Target, a Porphyromonas protein of the polyketide cyclase / dehydrase and lipid transport family: MEVINSRSFTLKKDIQTVFGIASKPSVLSGLLAKVGDKLPLKDVSLSDDSFGFDAPMVGQIKFVRSADSTPNLIRYKAESAAVPLGFLIHMKEAGEHTDMQLSVEADIPSFLKGMVMSKLSPGLEKAADMLEKIDFDRLKL

Starting binder, a nanobody: DVQLQASGGGSVQAGGSLRLSCVASQNLSVGYAVGWYRQVPGSQRERVALIYLKLTDYAGSVEGRFTISRDNAKNSIYLQMNNLKPEDSAVYYCRAQRDESYWGQGTQVTVSS

Here is the predicted structure of the unmutated complex.
Amino acid sequence: MEVINSRSFTLKKDIQTVFGIASKPSVLSGLLAKVGDKLPLKDVSLSDDSFGFDAPMVGQIKFVRSADSTPNLIRYKAESAAVPLGFLIHMKEAGEHTDMQLSVEADIPSFLKGMVMSKLSPGLEKAADMLEKIDFDRLKL
Amino acid sequence: DVQLQASGGGSVQAGGSLRLSCVASQNLSVGYAVGWYRQVPGSQRERVALIYLKLTDYAGSVEGRFTISRDNAKNSIYLQMNNLKPEDSAVYYCRAQRDESYWGQGTQVTVSS
């Protein structure tokens, strides 16, 4: 199992609120409906326990939250991926804020890590950049 | 051990196409990453294309022009090369890799301007 990490970053909201959003992607459906065409993602779907999008080269991919998720670690597992693939959200309390790091885990031979990292790391860093900018006080919960 | 036999090289004018074939002595669909590499004299081999399960990767210089594929029933790996350029001239090798690497013998591709 190979793991690719984003940079660590801080969200200006408490961990319980962040967990409620990160564990339930459908909370962002209203925001997606208003600004979805301005995102660099195609055919984004959000549900209570999953999110999906159309990825070039591999087609539609869907991540489903696993039952073992906690406030400190939310795990999403890809359905029907070319290899076993997980998306992890690591969270830690930082006073009234939340420290976060995103990870992708892939069941690939170690000699392929460099190739997979080169394809995934830019997207993972962009996701971190976008999440860091969210104004959680303006989201309707 | 895995034995690989590459073929399909030849001479072609710029803008033309060639299809390279690599026949393996056994099925590579489980656990092997398979790829095509090329080498000009005096240089290291460079990876041109790789396939592992459904994942593919291409060198930037060939992306959009070359397509790697495989036919598991024939134990064969292919490289479709379109819109060939003089700088694509090289000896092309197929490779199968899991714990160890196995290489085919080279097949020469020559692209004339």
């Amino acid at each position: 199992m190979e793991v690719i990490n984003s940079r660590s970053f801080t969200l200006k909201k408490d961990i319980q609120t962040v967990f409620g959003i990160a564990s339930k992607p459908s909370v962002l459906s209203g925001l997606l409906a208003k600004v979805g065409d301005k995102l660099p993602l195609k055919d984004v779907s959000l549900s209570d326990d999953s999110f999906g999008f159309d990825a070039p080269m591999v087609g539609q991919i869907k991540f489903v939250r696993s039952a073992d998720s906690t406030p400190n670690l939310i795990r999403y597992k890809a359905e029907s991926a070319a290899v076993p693939l997980g998306f992890l959200i690591h969270m830690k309390e930082a006073g009234e804020h939340t420290d976060m790091q995103l990870s992708v885990e892939a069941d690939i031979p170690s000699f392929l890590k460099g190739m997979v990292m080169s394809k995934l790391s830019p997207g993972l860093e962009k996701a971190a950049d976008m999440l860091e900018k969210i104004d959680f006080d303006r989201l309707k919960l | 051990d895995v034995q690989l036999q590459a073929s399909g090289g030849g001479s072609v004018q710029a803008g033309g196409s060639l299809r390279l074939s690599c026949v393996a002595s056994q099925n590579l669909s489980v656990g092997y990453a398979v790829g095509w590499y090329r080498q000009v004299p005096g240089s290291q081999r460079e990876r041109v294309a790789l396939i592992y399960l459904k994942l593919t990767d291409y060198a930037g210089s060939v992306e959009g022009r070359f397509t790697i594929s495989r036919d598991n029933a024939k134990n064969s790996i292919y490289l479709q090369m379109n819109n060939l350029k003089p700088e694509d001239s090289a000896v092309y090798y197929c490779r199968a890799q899991r714990d160890e690497s196995y290489w085919g013998q080279g097949t020469q591709v020559t692209v004339s301007s």

The target site is largely nonpolar. Helices contribute Phe111, Leu112, Met115, Val116, Lys119 and Leu120, strands contribute Ala55, Val58, Ile61 and Leu85, and the loops include Pro56, Met57, Ala82, Pro84 and Ile108. Numbering runs sequentially along each chain, without an antibody scheme.

All structures and outcomes here are computed, and none has been measured. Each step edits the parent sequence, the best design so far.

## Step 1: positions 52 and 54

The starting binder has no reliable placement, so its contacts are unknown. Can you determine whether predicted binding rises after changing tyrosine 52 to phenylalanine and lysine 54 to phenylalanine, both in CDR2?

Prediction: Yes, it rises greatly, and both edits enter the parent sequence. Binder Phe52 sits against target Ile108, Leu112, Met115 and Val116, while Phe54 meets target Ala55, Pro56, Ile61 and Leu85. Shedding a hydroxyl and a charge probably eases burial, though neither edit is isolated.

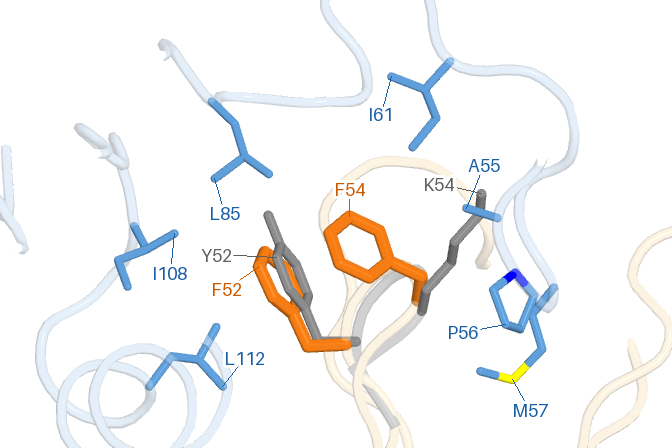
Tyrosine 52 and lysine 54 (gray, overlaid on the new pose) become phenylalanines (orange) near target Pro56, Ile61, Ile108 and Leu112 (blue). Only one of the repeated predictions is pictured each time, with dashes for its possible hydrogen bonds; the text counts only contacts that most of the models share.

## Step 2: positions 51 and 55

In CDR2, Ile51 touches target Met57, and Leu55 touches target Val116, Lys119 and Leu120. Does changing isoleucine 51 to valine and leucine 55 to lysine favour predicted binding or disfavour it?

Prediction: It strongly disfavours it, and the parent sequence stays. The binder loses its reliable placement. Lysine may be repelled by target Lys119, and valine may cover target Met57 less well.

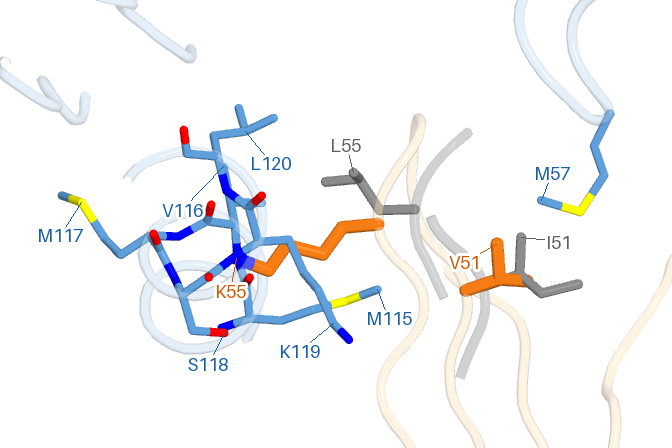
Isoleucine 51 to valine and leucine 55 to lysine, overlaid on the earlier pose near target Met57, Val116 and Lys119.

## Step 3: positions 51 and 53

Binder Ile51 rests on target Met57, and CDR2's Leu53 on target Val83, Pro84 and Leu85. Which direction does predicted affinity move with isoleucine 51 to tryptophan and leucine 53 to tyrosine?

Prediction: Sharply downward, so neither edit is kept. No dependable complex emerges, perhaps because the aromatic rings crowd spaces that suit smaller side chains.

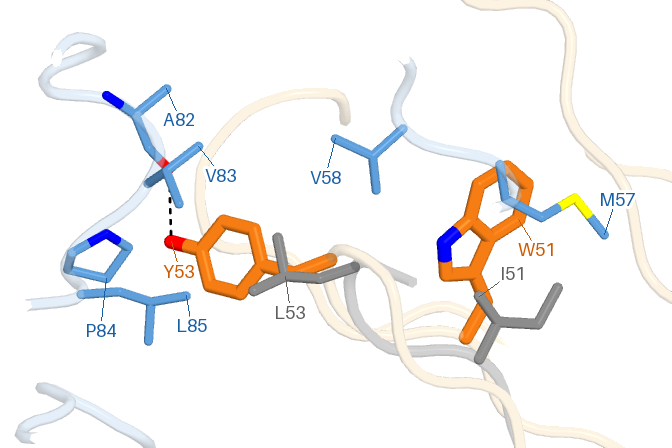
Isoleucine 51 to tryptophan and leucine 53 to tyrosine, with target Met57, Pro84 and Leu85.

## Step 4: positions 50 and 51

CDR2's Leu50 and Ile51 contact target Met115 and Met57, respectively. Does modelled binding rise after leucine 50 to methionine and isoleucine 51 to aspartate?

Prediction: No, it falls steeply, and both edits are dropped. The binder's position becomes uncertain. Aspartate is costly to bury against methionine and is a plausible cause, although the other edit may contribute.

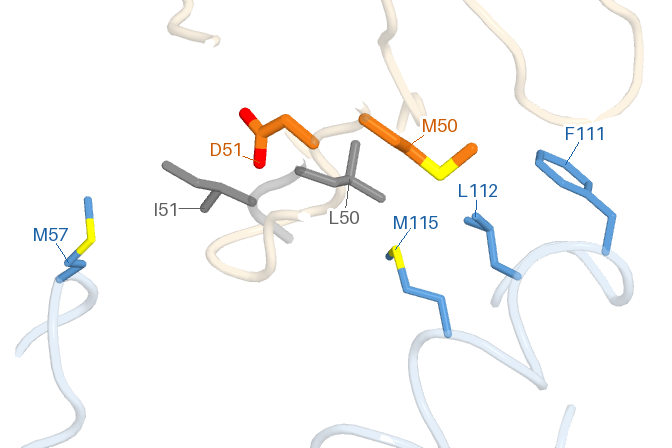
Leucine 50 to methionine and isoleucine 51 to aspartate, with target Met57 and Met115.

## Step 5: positions 54 and 56

Binder Phe54 lies against target Ala55, Pro56, Ile61 and Leu85, and CDR2's Thr56 makes a backbone hydrogen bond to target Lys119. Do phenylalanine 54 to tyrosine and threonine 56 to proline favour computed binding or disfavour it?

Prediction: They heavily disfavour it and are discarded. The model settles on no clear arrangement. Tyrosine may bury an unpaired hydroxyl, while proline, which restricts the backbone and lacks an amide hydrogen, could disrupt the bond.

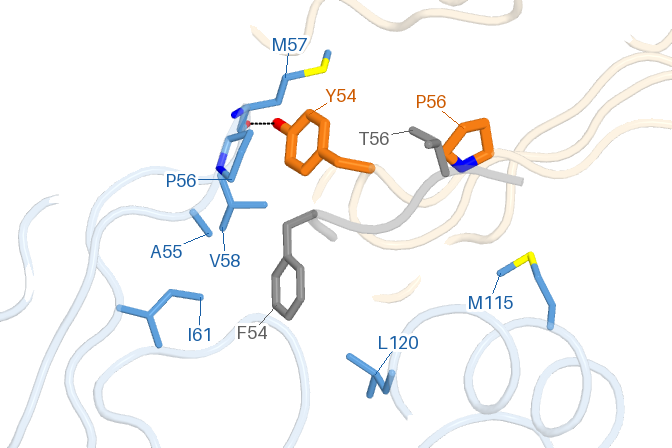
Phenylalanine 54 to tyrosine and threonine 56 to proline, with target Pro56, Ile61 and Met115.

## Step 6: positions 53 and 98

Binder Leu53 covers target Val83, Pro84 and Leu85, while CDR3's Arg98 only grazes target Pro109 and Phe111. Which way does expected affinity move with leucine 53 to methionine and arginine 98 to leucine?

Prediction: Far downward, leaving the parent sequence unchanged. Binder Met53 reaches only target Val83, and Leu98 finds no lasting partner. Target Met115 loses binder Leu50 and gains binder Leu55. Thinner packing at position 53 may explain the drop, but losing the arginine could also matter.

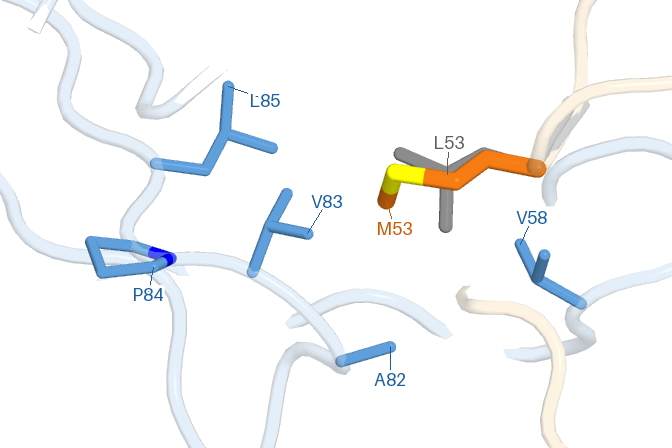
Leucine 53 to methionine, with target Val83, Pro84 and Leu85.

## Step 7: positions 50 and 53

Binder Leu50 meets target Met115, and Leu53 meets target Val83, Pro84 and Leu85. Does predicted binding rise after leucine 50 to methionine and leucine 53 to threonine?

Prediction: No, it falls sharply, and neither edit is carried forward. There is no trustworthy placement to inspect. Threonine is shorter and more polar than leucine, so it probably covers this patch poorly. Methionine's share is unresolved.

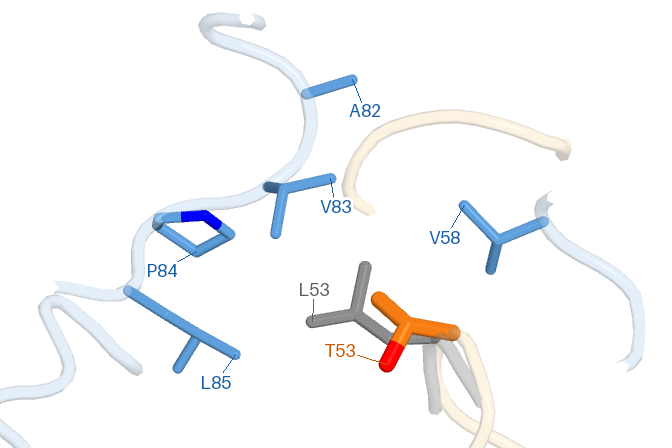
Leucine 53 to threonine, overlaid on the earlier pose near target Val83, Pro84 and Leu85.

## Step 8: rings at 50 and 53

The same binder leucines still touch target Met115 and the target's Val83 to Leu85 stretch. Do leucine 50 to tyrosine and leucine 53 to phenylalanine favour modelled binding or disfavour it?

Prediction: They greatly disfavour it, and the parent sequence stands. The complex becomes ill defined. Both rings offer ample nonpolar surface, which suggests that shape matters as well as hydrophobicity.

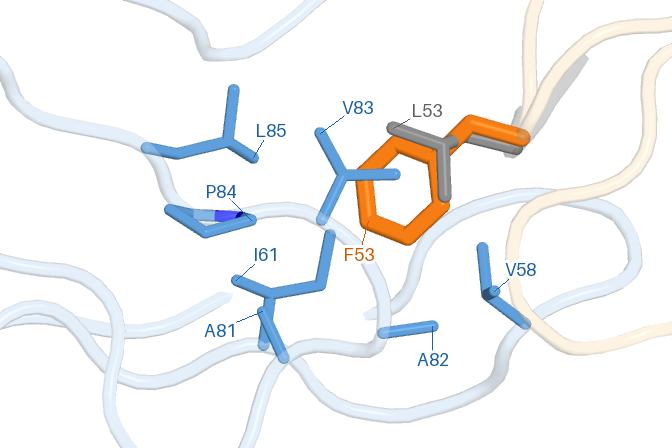
Leucine 53 to phenylalanine, with target Val58, Pro84 and Leu85.

## Step 9: positions 30 and 55

CDR1's Val30 touches target Ala82, and binder Leu55 leans on target Val116, Lys119 and Leu120. Which direction does computed affinity move with valine 30 to threonine and leucine 55 to serine?

Prediction: Steeply downward, so both edits are set aside. The binder no longer docks convincingly. Each edit brings a hydroxyl to a packing contact, and serine is probably too small to cover the helix.

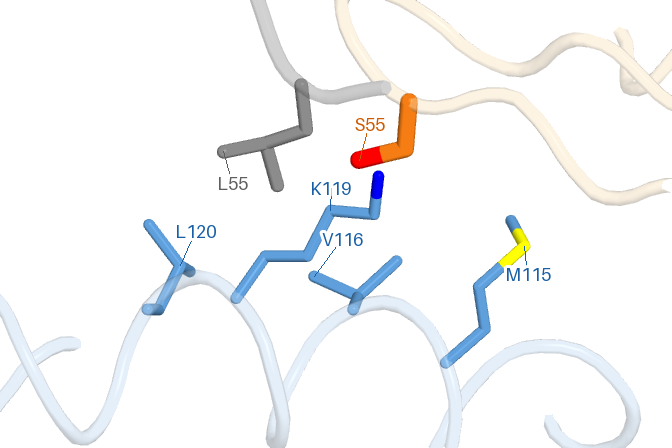
Leucine 55 to serine, with target Val116, Lys119 and Leu120.

## Step 10: positions 53 and 98

Binder Leu53 contacts target Val83, Pro84 and Leu85, and Arg98 brushes target Pro109 and Phe111. Is binding expected to rise after leucine 53 to asparagine and arginine 98 to leucine?

Prediction: No, it falls a long way, and the edits are dropped. Unlike the step 6 variant, which differs only at position 53, this one cannot be placed reliably. The patch seems to tolerate a polar amide less well than methionine.

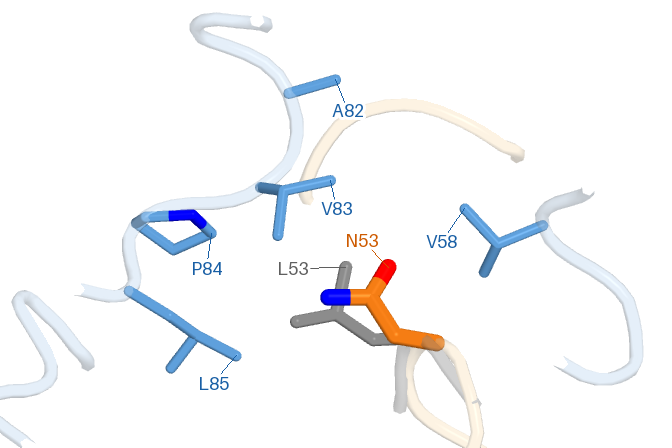
Leucine 53 to asparagine, overlaid on the earlier pose near target Val83, Pro84 and Leu85.

## Step 11: positions 31 and 97

CDR1's Gly31 has no consistent target contact, and CDR3's Gln97 rests on target Phe111. Do glycine 31 to arginine and glutamine 97 to arginine favour predicted binding or disfavour it?

Prediction: They favour it, and both join the parent sequence. Binder Arg31 lies against target Ala82 and Pro84, and Arg97 keeps the contact with target Phe111. Arginine's long chain may add packing while its charge stays in water. Either edit could supply the gain.

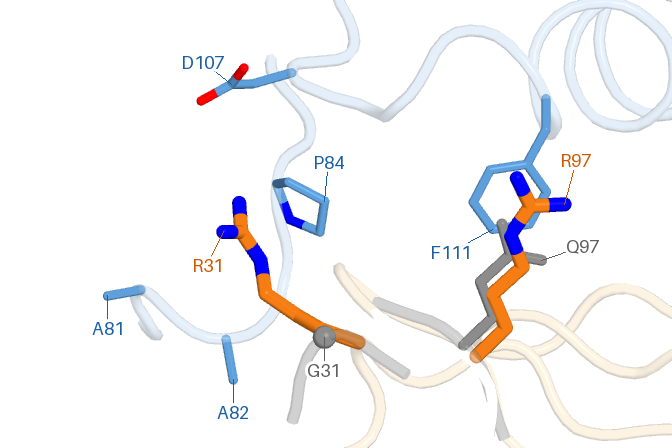
Glycine 31 to arginine and glutamine 97 to arginine, with target Ala82, Pro84 and Phe111.

## Step 12: positions 30 and 56

Binder Val30 meets target Ala82, and Thr56 has its backbone hydrogen bond to target Lys119. Which way does modelled affinity move with valine 30 to leucine and threonine 56 to isoleucine?

Prediction: Upward, and both edits are carried forward. Binder Leu30 now contacts target Val58 instead. Binder Ile56 preserves the bond and also touches target Met57. Together they probably cover this nonpolar stretch more fully.

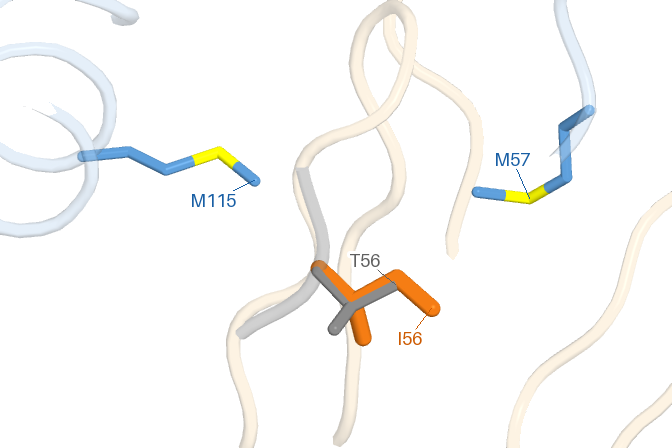
Threonine 56 to isoleucine, with target Met57 and Met115.

## Step 13: positions 30 and 53

Binder Leu30 sits on target Val58, and Leu53 now on target Pro84 and Leu85. Does computed binding rise after leucine 30 to phenylalanine and leucine 53 to arginine?

Prediction: No, it falls heavily, and the parent sequence stays. No clear binding arrangement survives. Arginine may force a charge into nonpolar surroundings, and phenylalanine may be too bulky.

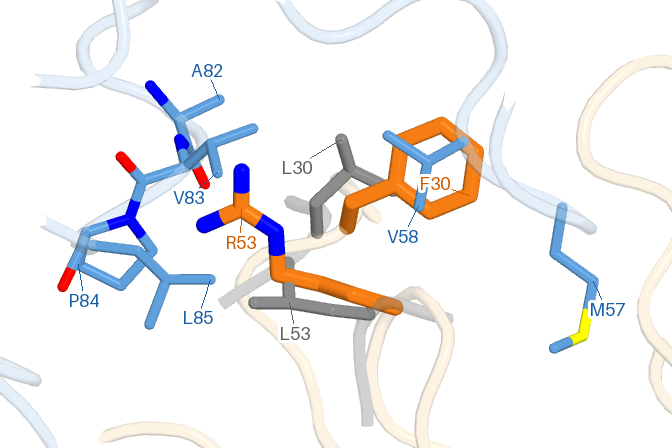
Leucine 30 to phenylalanine and leucine 53 to arginine, overlaid on the earlier pose near target Val58, Pro84 and Leu85.

## Step 14: positions 52 and 55

Binder Phe52 touches target Ile108, Leu112, Met115 and Val116, and Leu55 touches target Val116, Lys119 and Leu120. Do phenylalanine 52 to isoleucine and leucine 55 to methionine favour predicted binding or disfavour it?

Prediction: They strongly disfavour it and are not kept. The placement turns unreliable although both replacements are nonpolar. Isoleucine may lack the ring's reach, and flexible methionine may fit less snugly than leucine.

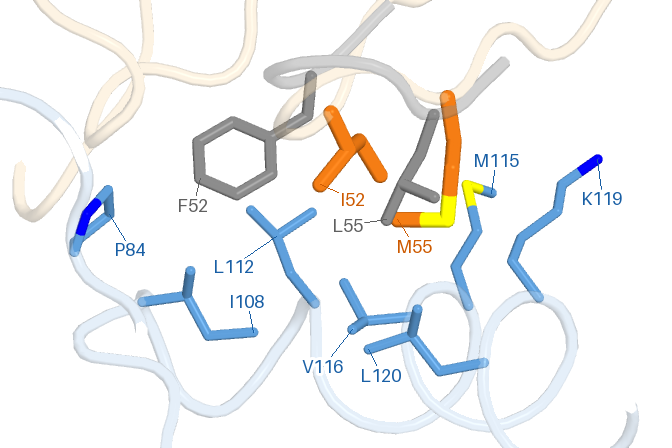
Phenylalanine 52 to isoleucine and leucine 55 to methionine, with target Leu112, Val116 and Leu120.

## Step 15: positions 54 and 97

Binder Phe54 contacts target Ala55, Pro56, Ile61, Leu85 and Leu120, and Arg97 contacts target Phe111. Which direction does expected affinity move with phenylalanine 54 to methionine and arginine 97 to glutamine?

Prediction: Downward, so the parent sequence is retained. Binder Met54 reaches only target Ala55, while Gln97 still meets target Phe111. Lost ring packing is the likelier cause, though the edits are not tested apart.

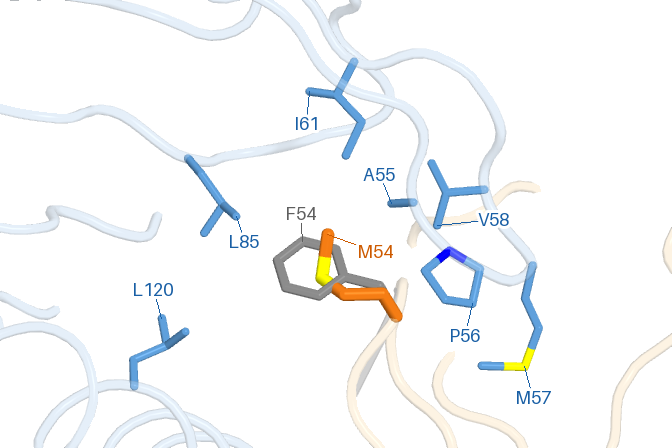
Phenylalanine 54 to methionine, with target Ala55, Pro56, Ile61 and Leu85.

## The resulting design

The best design, from step 12: DVQLQASGGGSVQAGGSLRLSCVASQNLSLRYAVGWYRQVPGSQRERVALIFLFLIDYAGSVEGRFTISRDNAKNSIYLQMNNLKPEDSAVYYCRARRDESYWGQGTQVTVSS

It carries Leu30, Arg31, Phe52, Phe54, Ile56 and Arg97, has a confidently modelled interface, and is predicted to bind far better than the start.

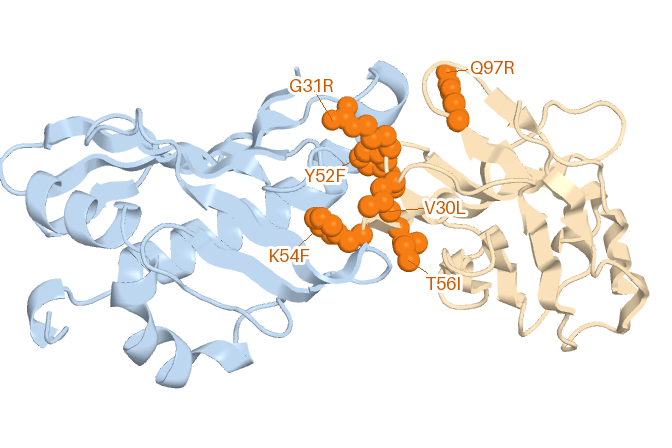
The final complex, with the target pale blue, the binder pale orange and side chains that differ from the start as orange spheres.

## What this target wants

The predictions favour a closely fitting, nonpolar CDR2. Binder Phe52 and Leu55 cover the target's helical surface, Phe54 spans target Pro56, Ile61, Leu85 and Leu120, and Leu53 fits target Pro84 and Leu85. Aliphatic side chains suit the target's methionines, with binder Leu50 on Met115 and binder Ile51 and Ile56 on Met57.

Around this core, the predictions favour binder Leu30, Arg31 and Arg97, while the unedited Ala33 touches target Phe111 and Leu112. Target Lys119 forms a salt bridge with binder Asp57 and a backbone hydrogen bond with binder Ile56. From the framework, Arg70 touches target Met57 and Asn72 hydrogen bonds to its backbone.

Because edits come in pairs, rules for single positions remain inferences. The predictions argue against polar or charged replacements at binder positions 51, 53 and 55, aromatic rings at 50, 51 and 53, proline at 56, and giving up phenylalanine at 52 or 54. Even methionine appears only in variants that fare worse, so side chains here seem to need a matching shape as well as nonpolar character.